# Mutating an antibody Fv against a bacterial MoaD/ThiS family protein

Target, a bacterial MoaD/ThiS family protein: MKIKVKLYGTLRHRVAGYHSPQGLEVEIPDEATAKDLLDTLKIPGHRGAVFIMEGRILNADDKLRHGALLDVFETIHGG

Starting Fv, numbered sequentially along each chain: VH: QVQLQESGPGLVKPSQTLSLTCSFSGFSSSFTYIEVGWIRQPSGKGLEWLAYIIYDGKKYYNPSLKSRLTISKDTSKNQVSLKITSVTAADTAVYFCARSYVPSQEYWGQGTLVTVSS VL: DIQMTQSTSSLSASVGDRVTITCRASQRINDALAWYQQKPGKAVKLLIYYADNLASGVPSRFSGSGSGTDYTLTISSLQQEDFATYFCQQRFSTSWTFGQGTKLEIK

The two are predicted to dock like this:
């Protein structure tokens, strides 16, 4: 499936191939979860990254939806 | 339409507890990334954050005021409230609530004036 | 706690001018900086989030820049309706710390 990932702050410098202000298109297996995307992008989960799909916070095991836009930012509130 | 509305007493006597309520309407129920906070502004002065509550129920307080502040939410009423104990004239301000859904979307209420006076 | 400093408390400019407002954090905040506009009698409006992202519905004459501890808000061609007070805010820490504000007066 295809998804679009928009990164904020310093995450933009840590993900290979992130050049467009409109985000990065990522191909990922169907059934992929937020954790699988995190691993694909090589973003450490222990840094308190928050994944939001269409206004919903994703947990690590939540499945992604084809064609979704994901916003990813660092937070210190938990994780 | 998305709306936030602050509700408060208008006038409060010194040493009493100030209670404020922020009511929400017109928001999509599919949004679960939510941060709701309280900010105040004394006349002619800057903005001072007071407290906020996030989607998992964690609460954060301005350290300079923490002993006097209580934030709580009532999900069944779509409301967030703030209490400030032992008020003085220094607590006279316009009080705002604000709600963030994602970093890109944040809405503020119009504010409610609270005057602390004998 | 993180202090946010807006070194200019007020400034005056004419319609059409390019205006720059600065904000400095007492430590690095990893671009976790927002800019707000406040007009008398109106709700506060988010202009810029995460240092350089334009919020929805905000005119393109507004832009943000900066990194580390130093951040700027720029209005490329000042309009009559841009008379307001502008605040920066950090959310890198658990605090929602605001700068003291910069009042923009239009000549």
């Amino acid at each position: 499936m295809k998804i679009k990932v928009k990164l904020y702050g310093t995450l933009r410098h840590r993900v290979a191939g992130y050049h467009s202000p409109q985000g990065l298109e990522v191909e990922i297996p169907d059934e992929a979860t937020a954790k699988d995307l995190l691993d694909t992008l090589k973003i450490p989960g222990h840094r308190g990254a928050v994944f939001i799909m269409e206004g919903r916070i994703l947990n690590a095991d939540d499945k992604l939806r084809h064609g979704a836009l994901l916003d990813v930012f660092e937070t210190i509130h938990g994780g | 339409q998305v709306q936030l509305q602050e509700s408060g007493p208008g006038l409060v006597k010194p040493s009493q507890t100030l209670s404020l309520t922020c009511s929400f309407s017109g928001f999509s129920s599919s949004f679960t990334y939510i941060e709701v906070g309280w900010i105040r502004q004394p006349s002619g002065k800057g903005l001072e954050w007071l407290a906020y509550i996030i989607y998992d129920g964690k609460k954060y307080y301005n350290p300079s005021l923490k002993s006097r502040l209580t934030i709580s939410k009532d999900t069944s009423k779509n409301q967030v409230s703030l209490k400030i104990t032992s008020v003085t004239a220094a607590d006279t301000a316009v009080y705002f609530c604000a709600r963030s859904y994602v970093p890109s979307q944040e809405y503020w209420g119009q504010g409610t004036l609270v005057t602390v006076s004998s | 706690d993180i202090q946010m400093t807006q070194s200019t408390s007020s400034l005056s400019a004419s319609v059409g001018d390019r205006v720059t407002i600065t904000c400095r954090a007492s430590q690095r905040i990893n671009d976790a900086l927002a800019w707000y506009q406040q007009k008398p009698g109106k709700a506060v409006k988010l202009l810029i989030y995460y240092a350089d992202n334009l919020a929805s519905g905000v005119p393109s004459r507004f832009s943000g820049s900066g990194s580390g501890t130093d951040y700027t808000l720029t209005i490329s061609s000042l309009q009559q309706e841009d008379f307001a007070t502008y605040f920066c805010q950090q959310r890198f820490s658990t605090s929602w710390t605001f700068g003291q504000g910069t009042k923009l007066e239009i000549k």

All structures and mutation effects here come from computation, not from experiment.

1. What happens when VL takes F to Y at position 92 and T to S at position 94? Prediction: The modelled interaction is about as strong as before, and the starting design remains the parent. Both CDR-L3 positions only graze target I76, before and after, which suggests that conservative changes at this edge matter little. Elsewhere, VH K58 loses its hydrogen bond to the backbone of target H77.

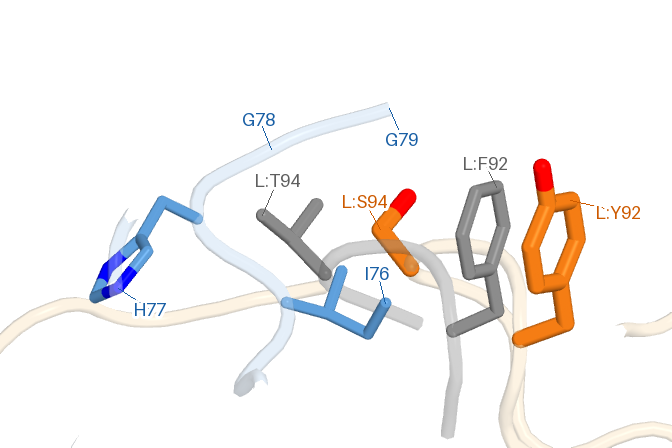
VL F to Y at position 92 and T to S at position 94 near target I76 and H77, with old side chains gray, new ones orange and target residues blue. Here and below, any dashes link polar atoms that lie close in one sampled model; the discussion ignores those that don't recur across predictions.

2. How does the parent respond to S to L at position 30 and P to G at position 103, both in VH? Prediction: Predicted affinity falls, and the candidate is dropped. VH S30 brushes target G55 and R56, while VH P103 rests against target F73. The candidate has no reliable bound structure, but glycine may cost both that packing and some rigidity in CDR-H3.

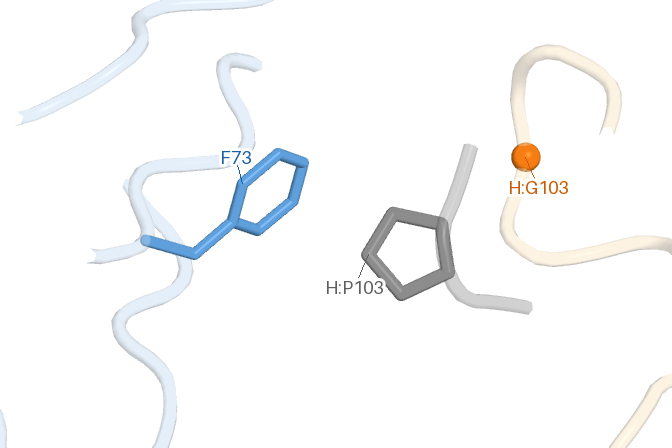
VH P to G at position 103, overlaid on the parent's pose beside target F73.

3. What about F to I at position 31 and I to L at position 54 in VH? Prediction: Expected affinity holds roughly steady, so the parent stays. VH 31 loosens against target G55, and VH 54 leaves target H77 to graze I76. The Fv shifts: VH Y33 loses target I52 and I57, while VH I34 picks up target I52 and F73, perhaps balancing the losses.

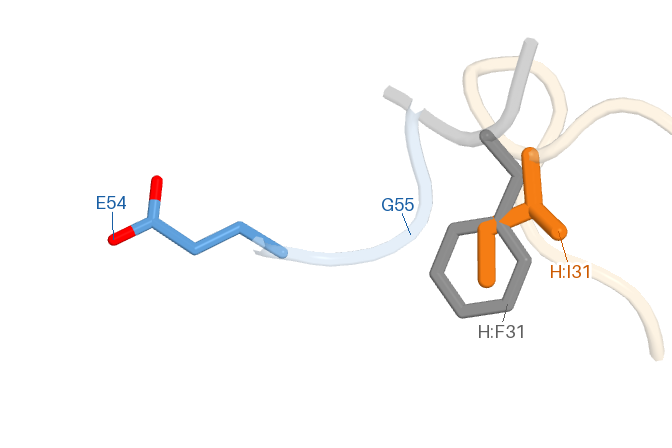
VH F to I at position 31, with target E54 and G55.

4. What follows from F to T at VH position 31 with Y to L at VL position 50? Prediction: This candidate is expected to be a weaker binder and is set aside. In the parent, VH F31 lies against target G55 and VL Y50 against target Y8. The new contacts are uncertain, but replacing two broad rings plausibly reduces packing.

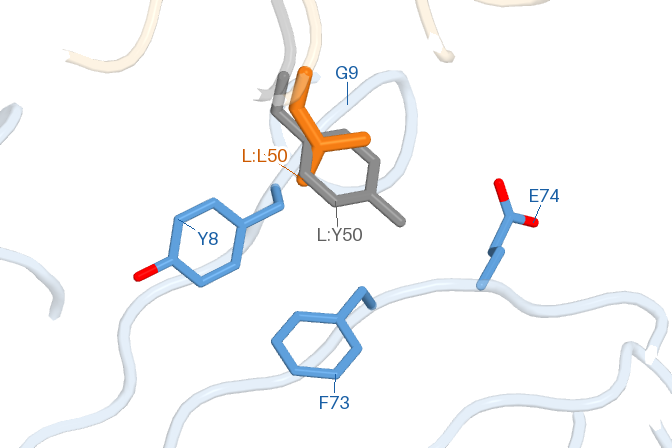
VL Y to L at position 50, overlaid on the parent's pose near target Y8 and F73.

5. How do N to H at position 30 and T to F at position 94 in VL fare? Prediction: The pair is expected to hurt and is not kept. VL N30 sits against target T10, and VL T94 skims target I76 and H77. The bulkier rings may fit poorly there, though no dependable pose shows this.

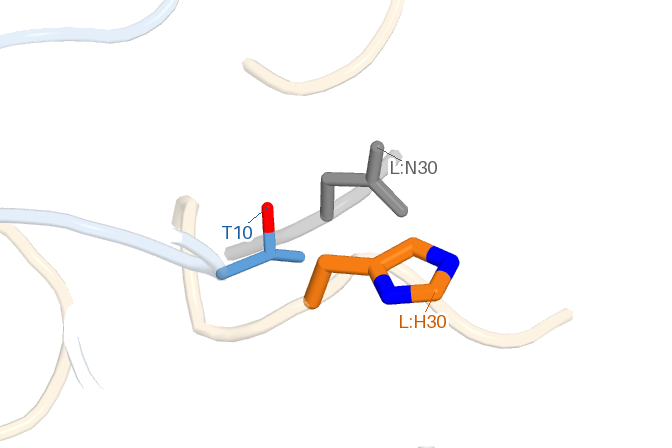
VL N to H at position 30, beside target T10.

6. What if VH takes I to M at position 54 and S to R at position 104? Prediction: Predicted affinity rises sharply, and this candidate becomes the parent. VH S104 has no lasting target contact, whereas arginine reaches from CDR-H3 to target D71, packing against it and forming a salt bridge. It also hydrogen-bonds to target Y8, and these gains appear to outweigh the nearby positive charge of target K6. VH M54 gives up the contact that isoleucine makes with target H77. The contacts therefore point to arginine, although neither mutation is tested alone.

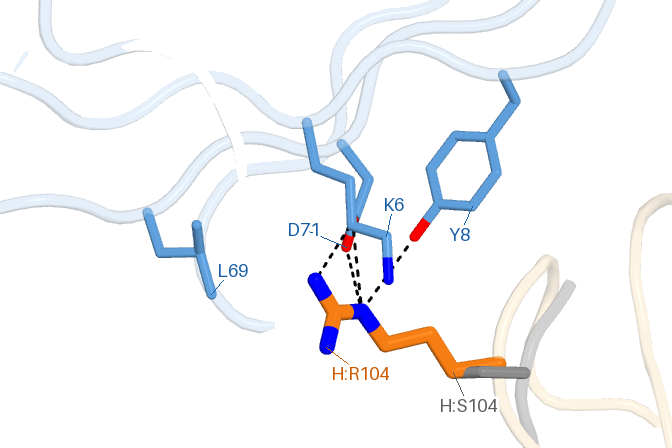
VH S to R at position 104, with target K6, Y8, L69 and D71.

7. What comes of F to Y at position 31 and R to L at position 104 in VH? Prediction: The modelled interaction gets much weaker, and the parent stays. Leucine cannot reproduce the salt bridge to target D71 or the hydrogen bond to target Y8, a likely cost. Tyrosine adds a hydroxyl to the ring beside target G55, but without a trustworthy pose its share is unclear.

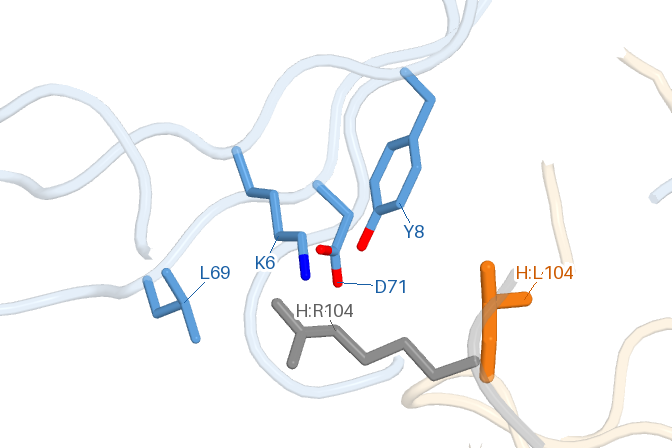
VH R to L at position 104, overlaid on the parent's pose near target K6, Y8 and D71.

8. What is the effect of E to T at VH position 35 with Y to F at VL position 50? Prediction: A much weaker binder is expected, so neither is kept. VH 35 gains a contact with target G78, and VL F50 keeps target Y8 while adding F73 and I76. However, VH T32 loses its packing against target R56 and its hydrogen bond to the I57 backbone, and VH Y33 loses target V50. These mixed changes do not readily explain so large a drop.

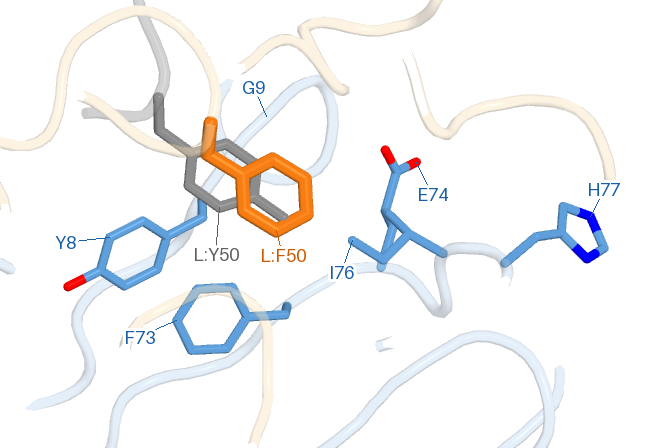
VL Y to F at position 50, with target Y8, F73 and I76.

9. How about E to Q at VH position 35 with N to Y at VL position 30? Prediction: Predicted affinity falls, leaving the parent in place. Neither VH E35 nor VH Q35 steadily touches the target. VL N30 nestles against target T10, whereas tyrosine only brushes target G9, and contacts elsewhere are both gained and lost. Together with candidate 5, this suggests that a ring suits VL 30 poorly.

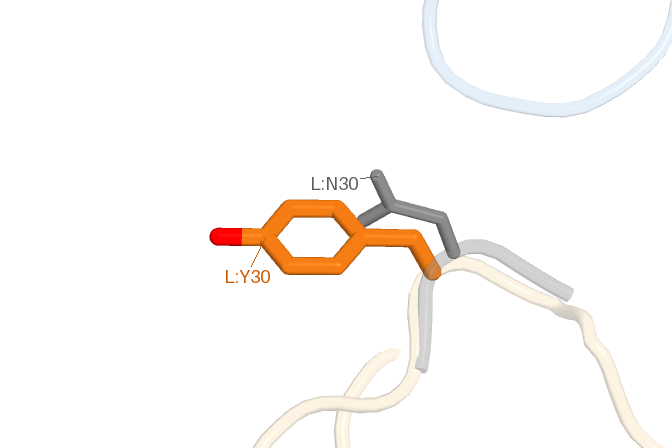
VL N to Y at position 30, with the parent overlaid on the candidate's pose.

10. What do Y to F at VH position 33 and N to W at VL position 53 do? Prediction: They are expected to hurt badly and are discarded. VH Y33 covers the hydrophobic target patch of V50, I52, I57 and F73, and VL N53 hydrogen-bonds to target K6. The candidate cannot be placed with confidence, so the cause could be the missing hydroxyl, the swap of a small amide for a bulky indole, or both.

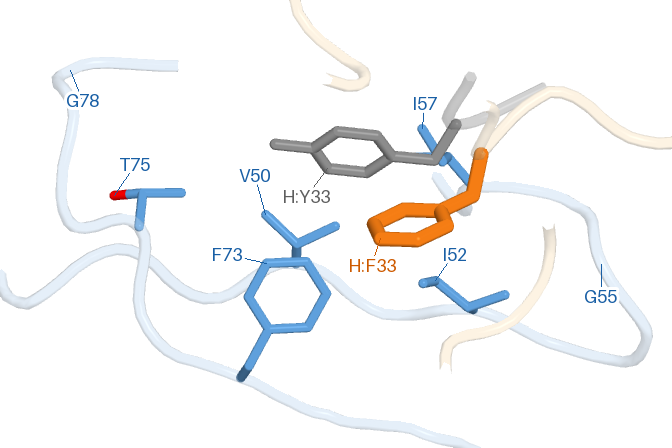
VH Y to F at position 33, with target V50, I52, I57 and F73.

11. What results from F to E at position 31 and T to K at position 32 in VH? Prediction: The modelled interaction weakens greatly, and the parent is retained. VH F31 lies against target G55, while VH T32 hydrogen-bonds to the backbone at target G55 and I57 and touches R56. The new arrangement is unresolved, but long charged side chains may disturb this close fit, and lysine could be repelled by target R56.

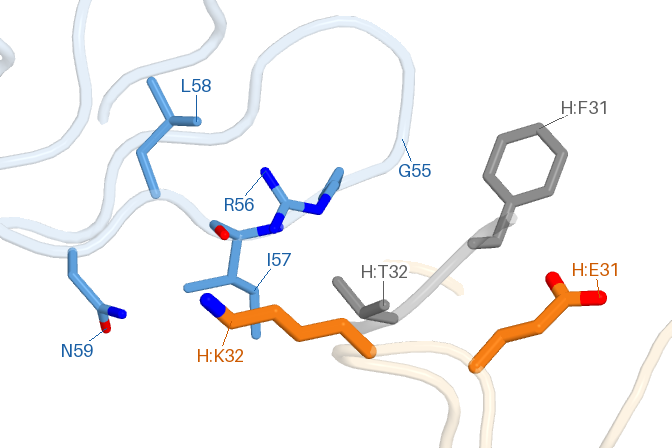
VH F to E at position 31 and T to K at position 32, overlaid on the parent's pose near target G55, R56 and I57.

12. How does Y to L at VH position 33 combine with R to T at VL position 91? Prediction: Predicted affinity falls steeply, and the candidate is dropped. VL R91 only grazes target H77, whereas VH Y33 spans the hydrophobic patch. No reliable pose emerges, but leucine may be too small to cover the same surface.

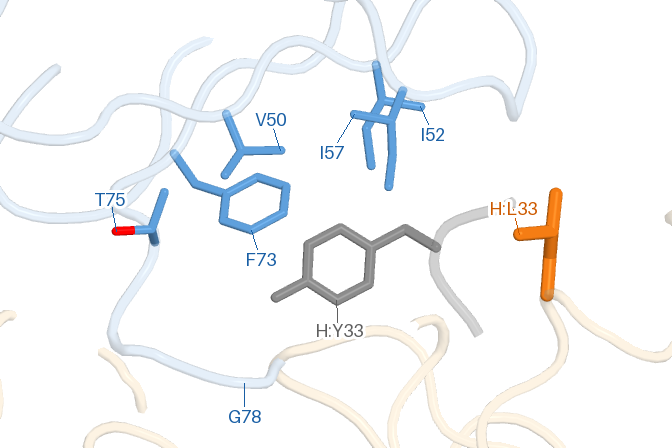
VH Y to L at position 33, overlaid on the parent's pose near target V50, I52, I57 and F73.

13. What happens with S to T at VH position 30 and D to G at VL position 31? Prediction: This candidate is expected to be a far weaker binder, so the parent stays. VH S30 makes only glancing contact, but VL D31 touches target G9 and forms a salt bridge with target R12. Losing that charge pair is the likelier cause, though the new contacts are uncertain.

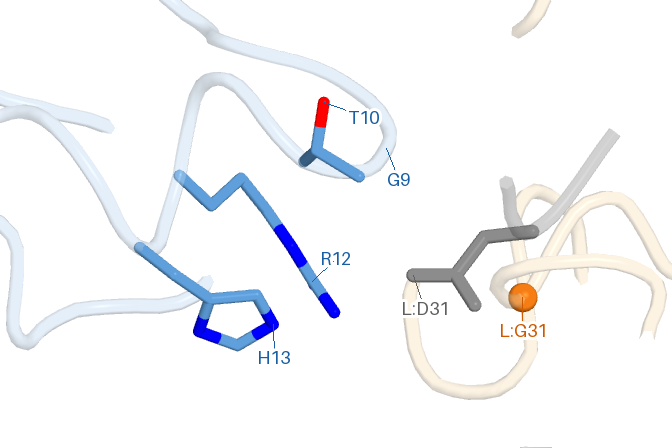
VL D to G at position 31, with target G9, T10 and R12.

14. What if Y to L at VH position 33 comes with Y to I at VL position 50? Prediction: The modelled interaction gets far weaker, and neither mutation is kept. The pair removes the rings facing the target's hydrophobic patch and its Y8. There is no dependable pose, but as in candidates 4 and 12, branched aliphatic side chains seem poor substitutes for these flat rings.

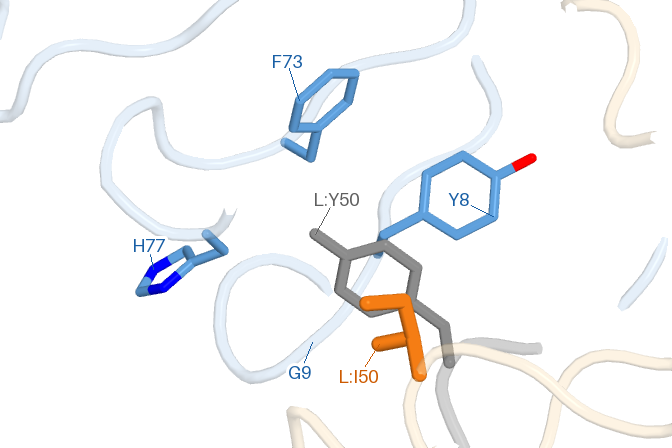
VL Y to I at position 50, overlaid on the parent's pose near target Y8 and F73.

15. How do V to P at VH position 102 and F to Y at VL position 92 fare? Prediction: The pair is expected to help, and this candidate becomes the parent. Both sites make lighter contact than before, VH 102 with target F73 and VL 92 with target I76. The gains lie elsewhere: VH Y52 packs against and hydrogen-bonds to target H77, and VH K58 regains its bond to that residue's backbone. Proline may shape CDR-H3 favorably, but its effect is not isolated.

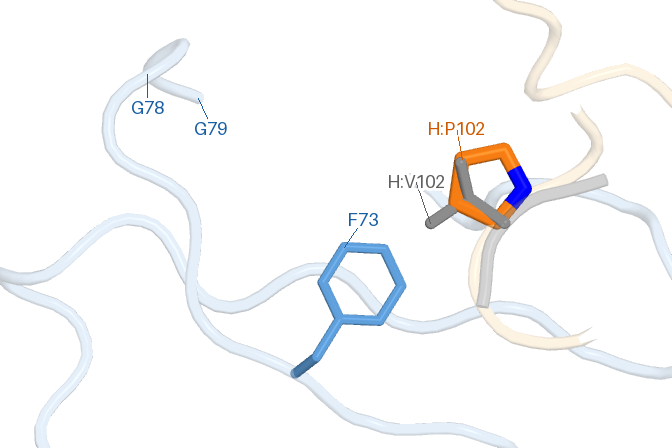
VH V to P at position 102, with target F73, G78 and G79.

Candidate 15 is the best design overall and is predicted to bind far more strongly than the start. It carries VH M54, VH P102, VH R104 and VL Y92: VH: QVQLQESGPGLVKPSQTLSLTCSFSGFSSSFTYIEVGWIRQPSGKGLEWLAYIMYDGKKYYNPSLKSRLTISKDTSKNQVSLKITSVTAADTAVYFCARSYPPRQEYWGQGTLVTVSS VL: DIQMTQSTSSLSASVGDRVTITCRASQRINDALAWYQQKPGKAVKLLIYYADNLASGVPSRFSGSGSGTDYTLTISSLQQEDFATYFCQQRYSTSWTFGQGTKLEIK

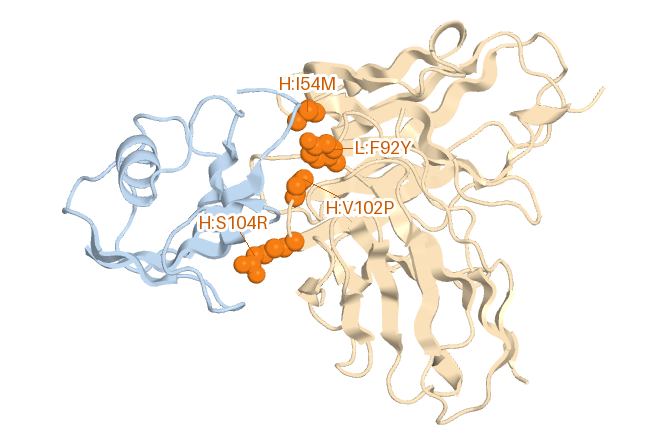
The final complex, with the target pale blue, the Fv pale orange and side chains that differ from the start as orange spheres.

What does this target want from a binder? Since the mutations come in pairs, preferences at single positions are inferences. The predictions favor tyrosine at VH 33 over target V50, I52, I57 and F73, with VL Y50 and VH P103 against target Y8 and F73. They also favor complementary charges: arginine at VH 104 for target D71, and aspartates at VL 31 and 52 for target R12. Small polar side chains supply hydrogen bonds, from VH T32 to the target I57 backbone, VL N30 to target T10 and VL N53 to target K6, while VH Y52 and K58 hold target H77.

The predictions tolerate conservative changes at VH 54 and VL 92 and 94. They disfavor candidates that replace the central tyrosines with aliphatic residues, remove a salt bridge, put charges at VH 31 and 32, or add bulky rings where small polar residues already fit.